# A nanobody against the sensor kinase RcsC

The surface this nanobody covers on RcsC, a sensor histidine kinase from Burkholderiaceae, includes a loop of charged and hydrophobic residues, the edge of a beta sheet and nearby helices. Every structure and binding outcome here is computed, and none has been measured.

Target: MKVLLVDDYSATTDLLADVACSMGHAVTKAYCGADALVAAGGDGAFDFILVDIGLPDINGHELCLRLRASEKYASRRIFSMTAYDDVRERFDMSCFDGQLVKPLSLEQFESLLSD

Starting nanobody: QVQLQESGGGLVQAGSSLRLACAATGSGIYILDMGWYRQAPGKQRGMVAIIKDDGRTIYADSVKGRFTISRDNAKNTVYLQMNSLKPEDTATYYCHAHILFELPGGPLALNYWGQGTQVTVSS

Here is the predicted structure of the unmutated complex.
Amino acid sequence: MKVLLVDDYSATTDLLADVACSMGHAVTKAYCGADALVAAGGDGAFDFILVDIGLPDINGHELCLRLRASEKYASRRIFSMTAYDDVRERFDMSCFDGQLVKPLSLEQFESLLSD
Amino acid sequence: QVQLQESGGGLVQAGSSLRLACAATGSGIYILDMGWYRQAPGKQRGMVAIIKDDGRTIYADSVKGRFTISRDNAKNTVYLQMNSLKPEDTATYYCHAHILFELPGGPLALNYWGQGTQVTVSS
């Protein structure tokens, strides 16, 4: 699959990218919402996008809404990385397909990419 | 596994009321929130109302004061009481559930959608 990972914390982004690459996926990393939008606007479409909610420039939820507004990503798989307390407190997370709940499990990440 | 079953849609005259219901079924589920979204032809799907597991609610501005969301946690069922219906409320109404799974590999939250129920309000 073509995978886009969006997280400003490079240690996490790089680890997840290494795992996804080892599974045979084509991985693009973005460290902010602006870079993610540039990557997503390029040739083709990502099959799977993982977005940290706490991006430095725009909220990851806002990033998801912008992606969904295009026909290209209307039905593509978009998940967030979200703290347990935020998953319980936030309203209207429905633009995502779901959330990987922090602290992240590599097993759960791999499971989402195996399909 | 998880299924959402909607009911209560139909054709009514402006000024009428309808009550929508949606039941969530499945094993090992914890429902963080349930709600209703609607989509008219040529428009994007939009939030109508959401209710959290602790009873907190939000509403779209266009329905405040007319619609009331409620939840029966024992039945995993959400209700939408729609009063003073207007032709602009005509849409397919989708039940939504945000469900947390406590899996051996760690927690995972997923969004589930019903098949939709049609509400048509004639002038």
């Amino acid at each position: 699959m073509k995978v886009l990972l969006v997280d400003d914390y490079s240690a996490t982004t790089d680890l997840l990218a290494d795992v996804a690459c080892s599974m045979g996926h084509a991985v693009t990393k973005a460290y902010c919402g602006a870079d993610a939008l540039v990557a997503a606007g390029g040739d083709g479409a990502f099959d799977f996008i993982l977005v940290d909610i706490g991006l430095p420039d725009i909220n990851g939820h806002e990033l998801c809404l912008r992606l969904r507004a295009s026909e290209k990503y209307a039905s593509r798989r978009i998940f967030s990385m979200t703290a347990y307390d935020d998953v319980r407190e936030r309203f209207d997370m429905s633009c995502f397909d779901g959330q990987l709940v922090k602290p992240l499990s590599l097993e759960q990440f791999e499971s989402l990419l195996s399909d | 596994q998880v299924q959402l079953q909607e009911s209560g849609g139909g054709l009514v005259q402006a000024g009428s009321s309808l009550r929508l219901a949606c039941a969530a079924t499945g094993s090992g589920i914890y429902i963080l929130d349930m709600g209703w979204y609607r989509q008219a032809p040529g428009k994007q799907r939009g939030m109508v109302a959401i209710i959290k597991d602790d009873g907190r609610t939000i509403y779209a501005d266009s329905v405040k004061g007319r619609f009331t969301i409620s939840r029966d946690n024992a039945k995993n069922t959400v209700y939408l009481q729609m009063n003073s219906l207007k032709p602009e409320d005509t849409a397919t109404y989708y039940c939504h559930a945000h469900i947390l799974f406590e899996l051996p590999g760690g927690p995972l939250a997923l969004n589930y959608w019903g098949q939709g129920t049609q509400v048509t309000v004639s002038s």

Numbering runs sequentially along each chain, with no antibody scheme. Mutations are always in the binder, and each mutant is compared with the reference, the best design so far.

1. Binder Tyr30, in CDR1, hydrogen-bonds to target Arg88. Does Y30V improve, impair or maintain binding? Prediction: it likely maintains it, and the reference stays. Valine only grazes Arg88, so the hydrogen bond seems dispensable.

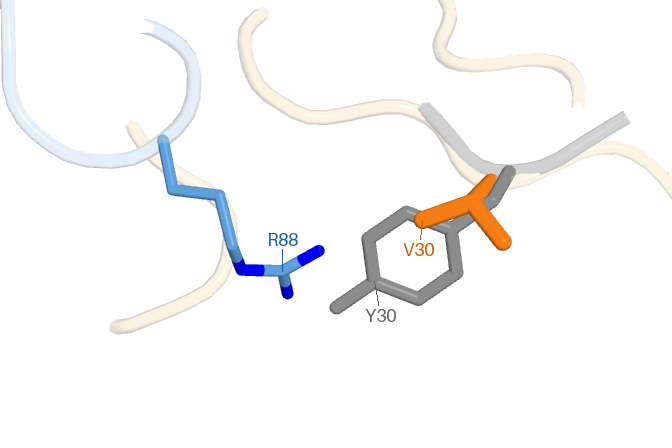
Y30V beside target Arg88, with the old side chain gray, the new one orange and target residues blue. Dashes in these pictures mark polar contacts in a single prediction; the text counts only contacts that most of the models share.

2. Binder Asp33 (CDR1) grazes target Arg90, and Ile50 (CDR2) rests on target Phe91 and Asp92. In CDR3, Gly105's backbone bonds to target Ser105 and Leu108 meets target Leu112. Would you expect D33G, I50T, G105M and L108D to loosen the hold? Prediction: yes, greatly. No reliable pose emerges. Putting polar groups at two hydrophobic contacts may be costly, but no mutation is isolated.

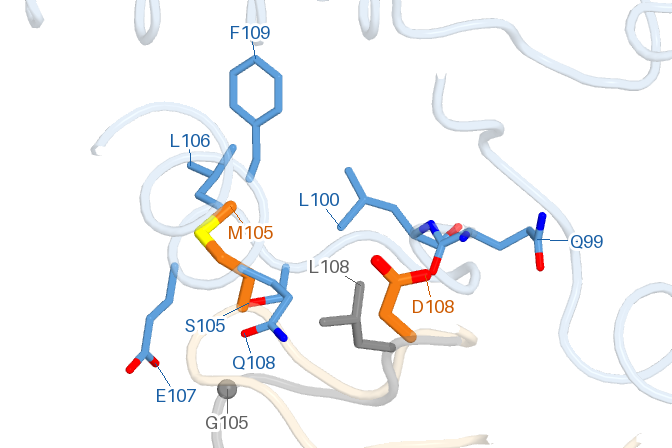
L108D and G105M overlaid on the reference pose, near target Gln99, Leu100 and Ser105 through Phe109.

3. In CDR3, Pro104 has no lasting contact and Pro107 lies against target Val101. Is the interaction likely to be reinforced by P104G and P107L? Prediction: yes, and this becomes the reference. Gly104 takes over the bond to target Ser105. Leu107 touches target Tyr84 and Val101, while its backbone bonds to Val101 and Gln108. Proline lacks a backbone NH, so replacing both may let the loop pair better with the target.

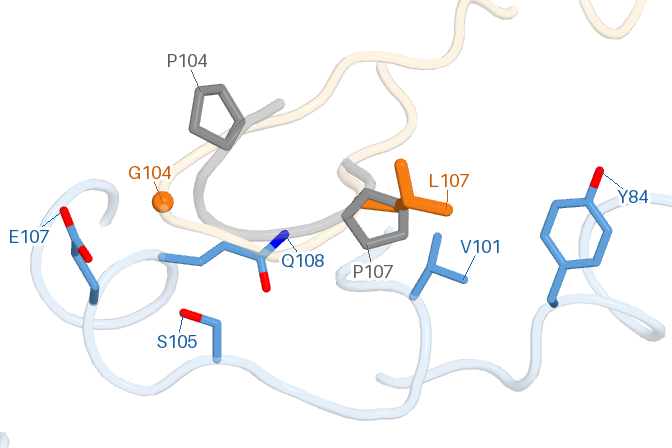
P107L and P104G near target Tyr84, Val101, Ser105 and Gln108.

4. Binder Gly105 now just brushes target Ser105, while Asn111 in CDR3 bonds to the backbone of target Phe96. Will G105V and N111S help, hurt or preserve binding? Prediction: they likely hurt. Ser111 keeps that bond and adds contact with target Asp97, but Gly104 loses its bond to Ser105. Branched valine may constrain the loop, though either mutation could be responsible.

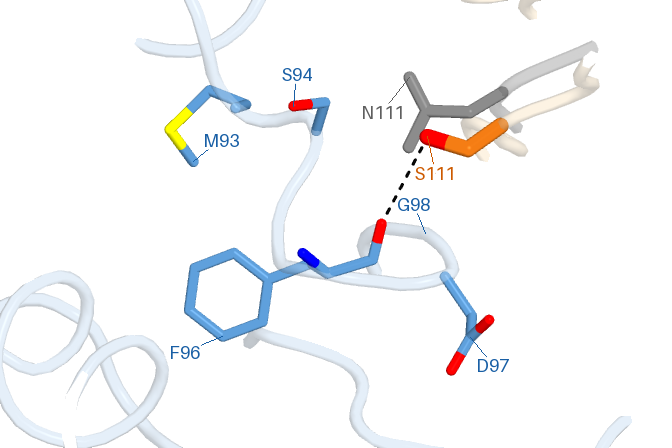
N111S beside target Met93, Phe96 and Asp97.

5. Leu103 in CDR3 leans on target Gln108. Would you expect L103W to weaken the grip? Prediction: no, it is about unchanged, so leucine stays. Tryptophan spreads across target Gln108, Ser111 and Leu112 and adds a backbone bond to Gln108. Broader contact brings no clear gain here.

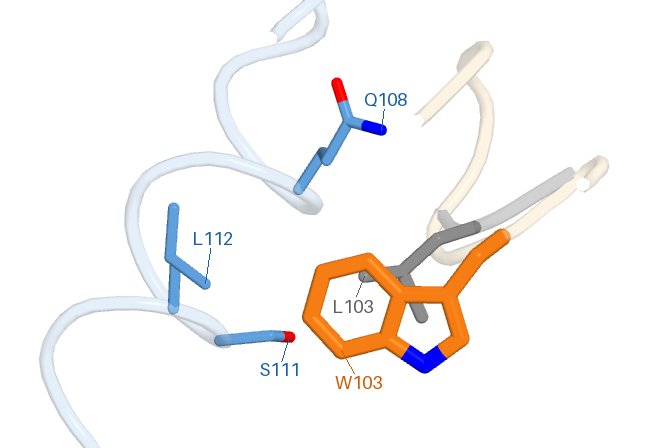
L103W against target Gln108, Ser111 and Leu112.

6. Binder Ile50 covers target Phe91 and Asp92, and Gly104's backbone bonds to target Ser105. Are I50V and G104E likely to strengthen the interaction? Prediction: no, it is left much as is, and neither is kept. Val50 loses Asp92, while Glu104 retains its bond and reaches target Glu107 and Gln108. Gains and losses may cancel.

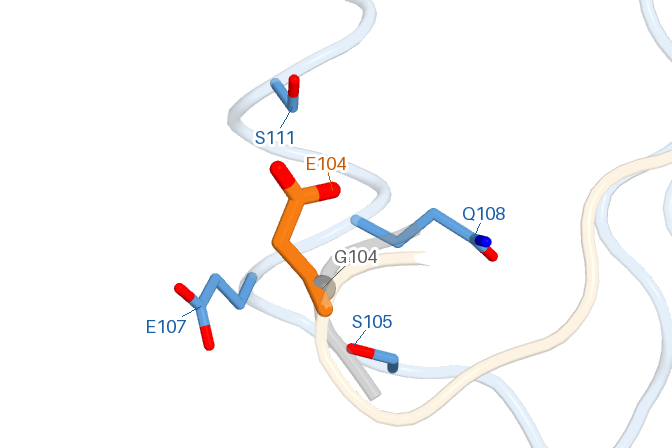
G104E near target Ser105, Glu107 and Gln108.

7. His98 in CDR3 touches target Met93 and hydrogen-bonds to target Gln99. Does H98N improve, impair or maintain binding? Prediction: it likely improves it, giving a new reference. Asparagine hardly reaches Gln99, but binder Leu32 and Met47 regain contact with target Arg88 and Asp92, respectively. A smaller side chain may let the surfaces settle together.

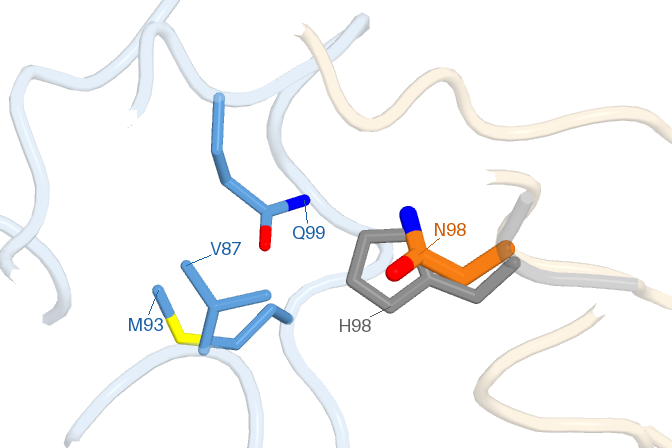
H98N near target Val87, Met93 and Gln99.

8. In CDR2, Ile50 and Ile58 meet target Phe91, and Arg56 forms a salt bridge with target Glu89 and bonds to target Arg88's backbone. Binder Asn98 skims target Gln99. Would you expect I50V, R56M, I58W and N98D to loosen the hold? Prediction: yes, sharply. Asp98 bonds to Gln99 and Trp58 still meets Phe91, but Val50 scarcely does and Met56 loses its contacts. The missing charge pair is one plausible cause.

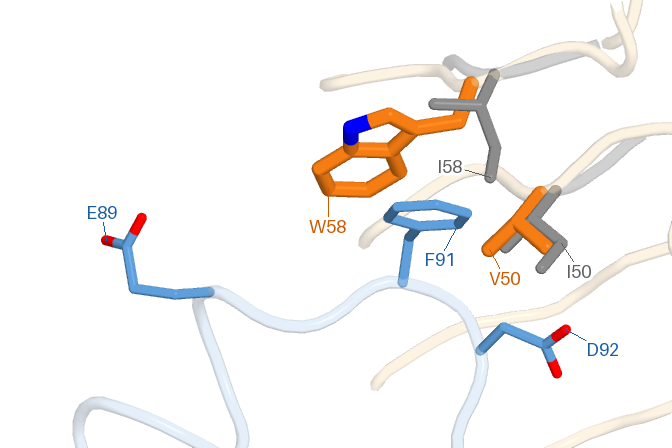
I50V and I58W near target Glu89, Phe91 and Asp92.

9. Ala109 in CDR3 lies against target Gln99, pairing backbone to backbone. Is A109H likely to reinforce the interaction? Prediction: no, it stays about level, and alanine remains. Histidine preserves the pairing and reaches target Val87, while Leu107 loses target Tyr84. The backbone seems to matter more here than the side chain.

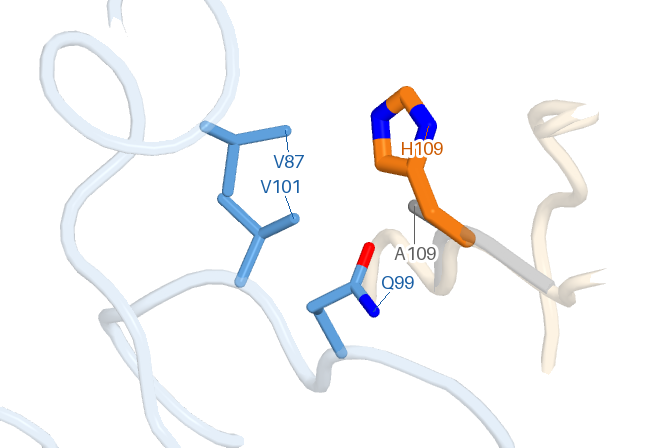
A109H near target Val87, Gln99 and Val101.

10. Binder Lys52, in CDR2, bonds to the backbone of target Val87, Arg88 and Arg90. Binder Gly104 bonds to target Ser105, Gly105 brushes it, and Ala109 pairs with target Gln99. Will K52F, G104L, G105H and A109Y raise, lower or preserve affinity? Prediction: they likely lower it greatly. Leu104 and Tyr109 add contacts and His105 changes little, but Phe52 touches only target Phe91. Losing lysine's hydrogen bonds may outweigh the additions.

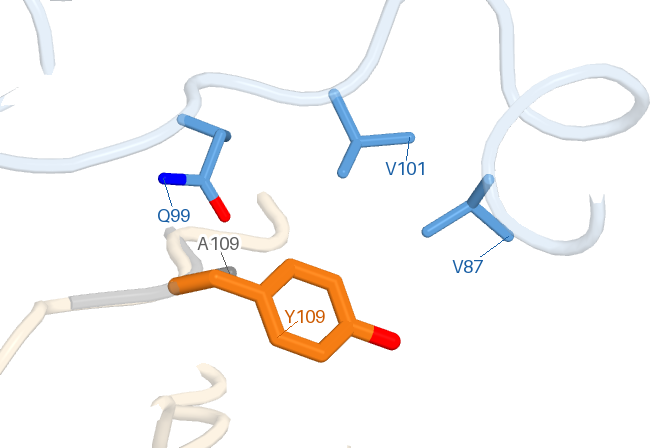
A109Y near target Val87, Gln99 and Val101.

11. In the current reference, which carries Asn98, binder Leu103 rests on target Ser111. Would you expect L103W to weaken the grip here? Prediction: yes, it weakens. Tryptophan makes the same contacts as in mutant 5, while Lys52 stops packing against target Arg88. Its local contacts do not explain the difference.

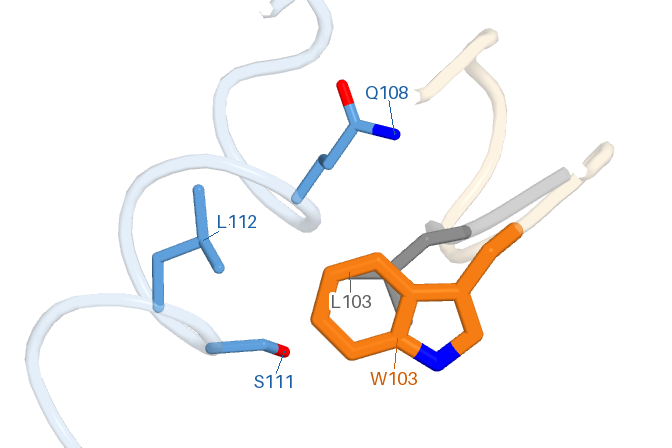
L103W beside target Gln108, Ser111 and Leu112.

12. Binder Gly104 bonds to target Ser105, and Gly106 skims target Ser105 and Gln108. Are G104N and G106N likely to strengthen the interaction? Prediction: no, it is severely undermined. Asn106 presses on Ser105, Asn104 loses the bond, and binder Leu103 and Leu108 both shed contacts. Since position 104 tolerated glutamate in mutant 6, the turn may especially need glycine at 106, though this is not tested alone.

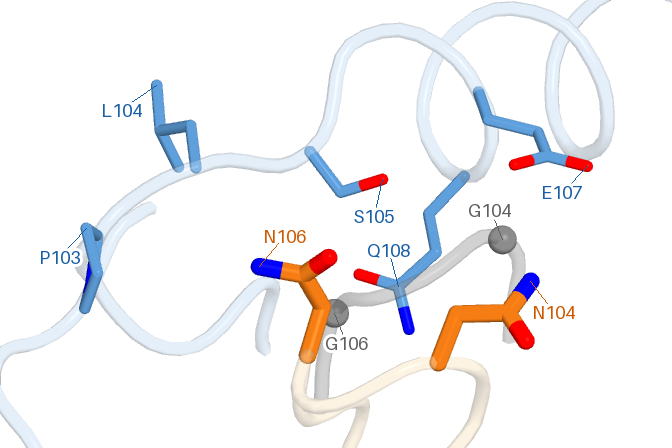
G106N and G104N near target Ser105, Glu107 and Gln108.

13. Besides its three bonds to the target backbone, binder Lys52 lies along target Arg88, Glu89 and Phe91. Does K52A improve, impair or maintain binding? Prediction: it likely impairs it. Alanine keeps only Phe91. This lone mutation suggests that lysine's long reach and charged tip, well suited to backbone carbonyls, help anchor the target loop.

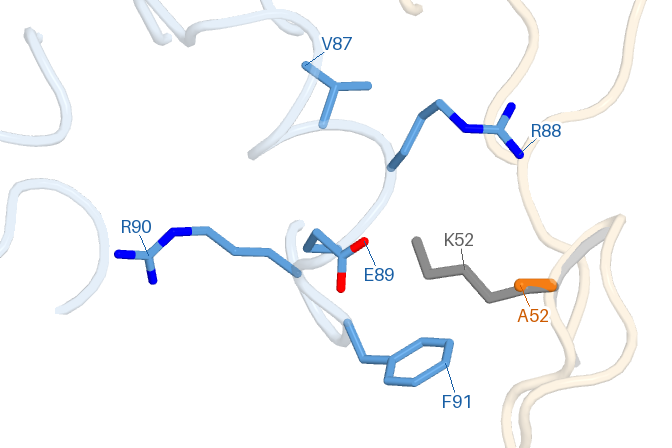
K52A beside target Val87 through Phe91.

14. Binder Tyr30 now grazes target Arg88, and Glu102 in CDR3 has no stable partner. Leu103 touches target Ser111, and Leu108 meets target Phe79 and Leu100. Would you expect Y30N, E102D, L103W and L108A to loosen the hold? Prediction: no, it tightens, and all four enter the reference. Asn30 and Asp102 make no lasting contact, and Ala108 only light ones. Trp103 covers target Gln108 and Leu112 and now hydrogen-bonds to Ser111, while Gly106 gains a bond to Gln108. Tryptophan alone never helped, so shrinking residue 108 may let it sit better.

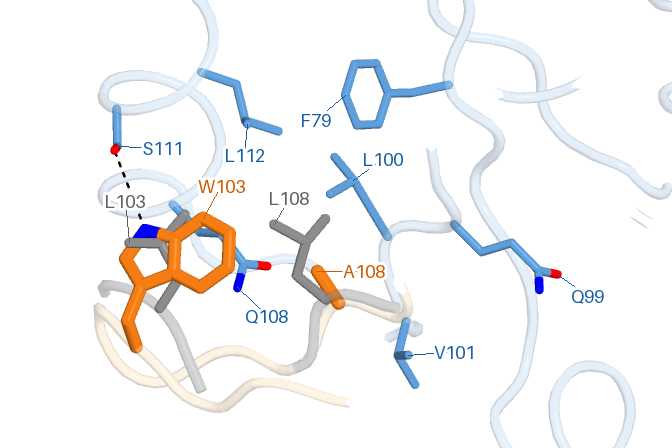
L108A and L103W near target Phe79, Leu100, Gln108, Ser111 and Leu112.

15. Binder Ile50 sits on target Phe91 and Asp92, while Leu110 in CDR3 lightly touches target Phe79, Asp97 and Gly98. Are I50V and L110R likely to reinforce the interaction? Prediction: no, it is heavily undermined. Val50 loses Asp92, and Arg110 finds no salt bridge. Because I50V was tolerated in mutant 6, an unpaired charge near Phe79 is the likelier culprit.

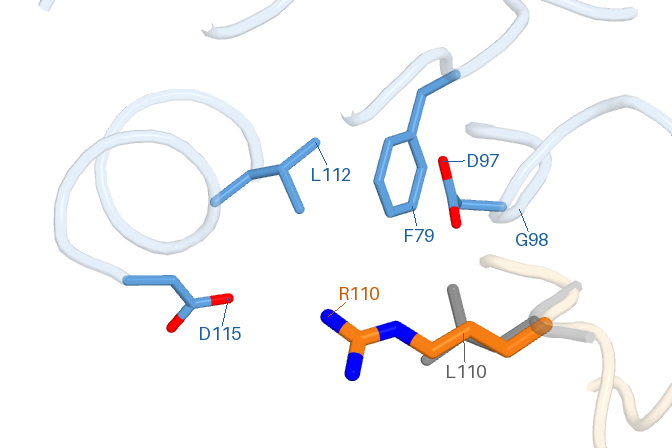
L110R near target Phe79, Asp97, Gly98 and Leu112.

16. Binder Ile50 and Lys52 hold the target loop around Phe91, Leu100 in CDR3 skims target Tyr84 and Val101, and Trp103 spans target Gln108, Ser111 and Leu112. Will I50V, K52Y, L100M and W103I help, hurt or preserve binding? Prediction: they likely hurt badly. Met100 meets Val101, but Val50 loses contact, Tyr52 makes just one bond, to target Glu89's backbone, and Ile103 keeps only Gln108. Binder Arg56 also loses its salt bridge. Two patches probably weaken at once.

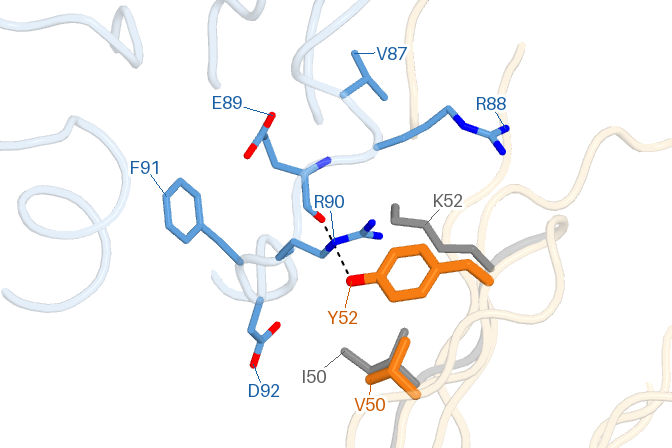
K52Y and I50V beside target Val87 through Asp92.

The best design is mutant 14, carrying Y30N, H98N, E102D, L103W, P104G, P107L and L108A. It is predicted to bind far better than the starting nanobody, with a confidently modelled interface.

Final nanobody: QVQLQESGGGLVQAGSSLRLACAATGSGINILDMGWYRQAPGKQRGMVAIIKDDGRTIYADSVKGRFTISRDNAKNTVYLQMNSLKPEDTATYYCHANILFDWGGGLAALNYWGQGTQVTVSS

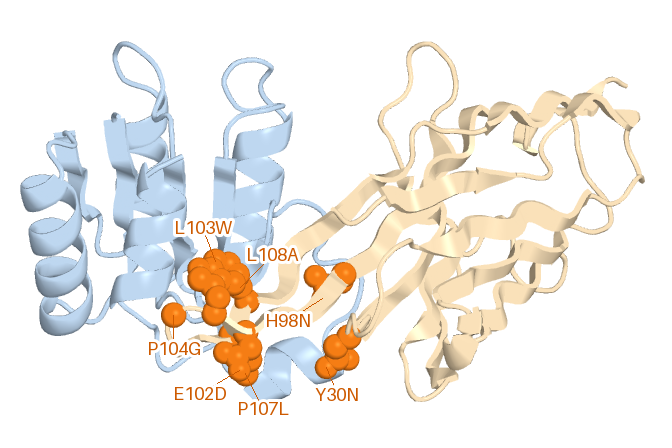
The final complex, with the target pale blue, the binder pale orange and side chains that differ from the start as orange spheres.

So what does this target want? At its Arg88 to Ser94 loop, the predictions favor lysine at binder position 52 for backbone hydrogen bonds, flanked by Asp53 and Arg56 pairing with target Arg88 and Glu89. Binder Ile50 and Ile58 give target Phe91 hydrophobic cover, while framework Tyr37 bonds to target Asp92 and Ser94.

Along the sheet edge, they favor a CDR3 whose backbone pairs through positions 107, 109 and 111 with target Val101, Gln99 and Asp97. That goes with leucine at 107, glycines at 104 to 106 and a small, neutral asparagine at 98. Against the target helix, Trp103 is favored only in the combination that includes Ala108.

Above all, the predictions argue against replacing Lys52. With less certainty, since these changes came in groups, they also discourage removing Arg56's charge, placing a charge at 110 and adding side chains at 105 or 106.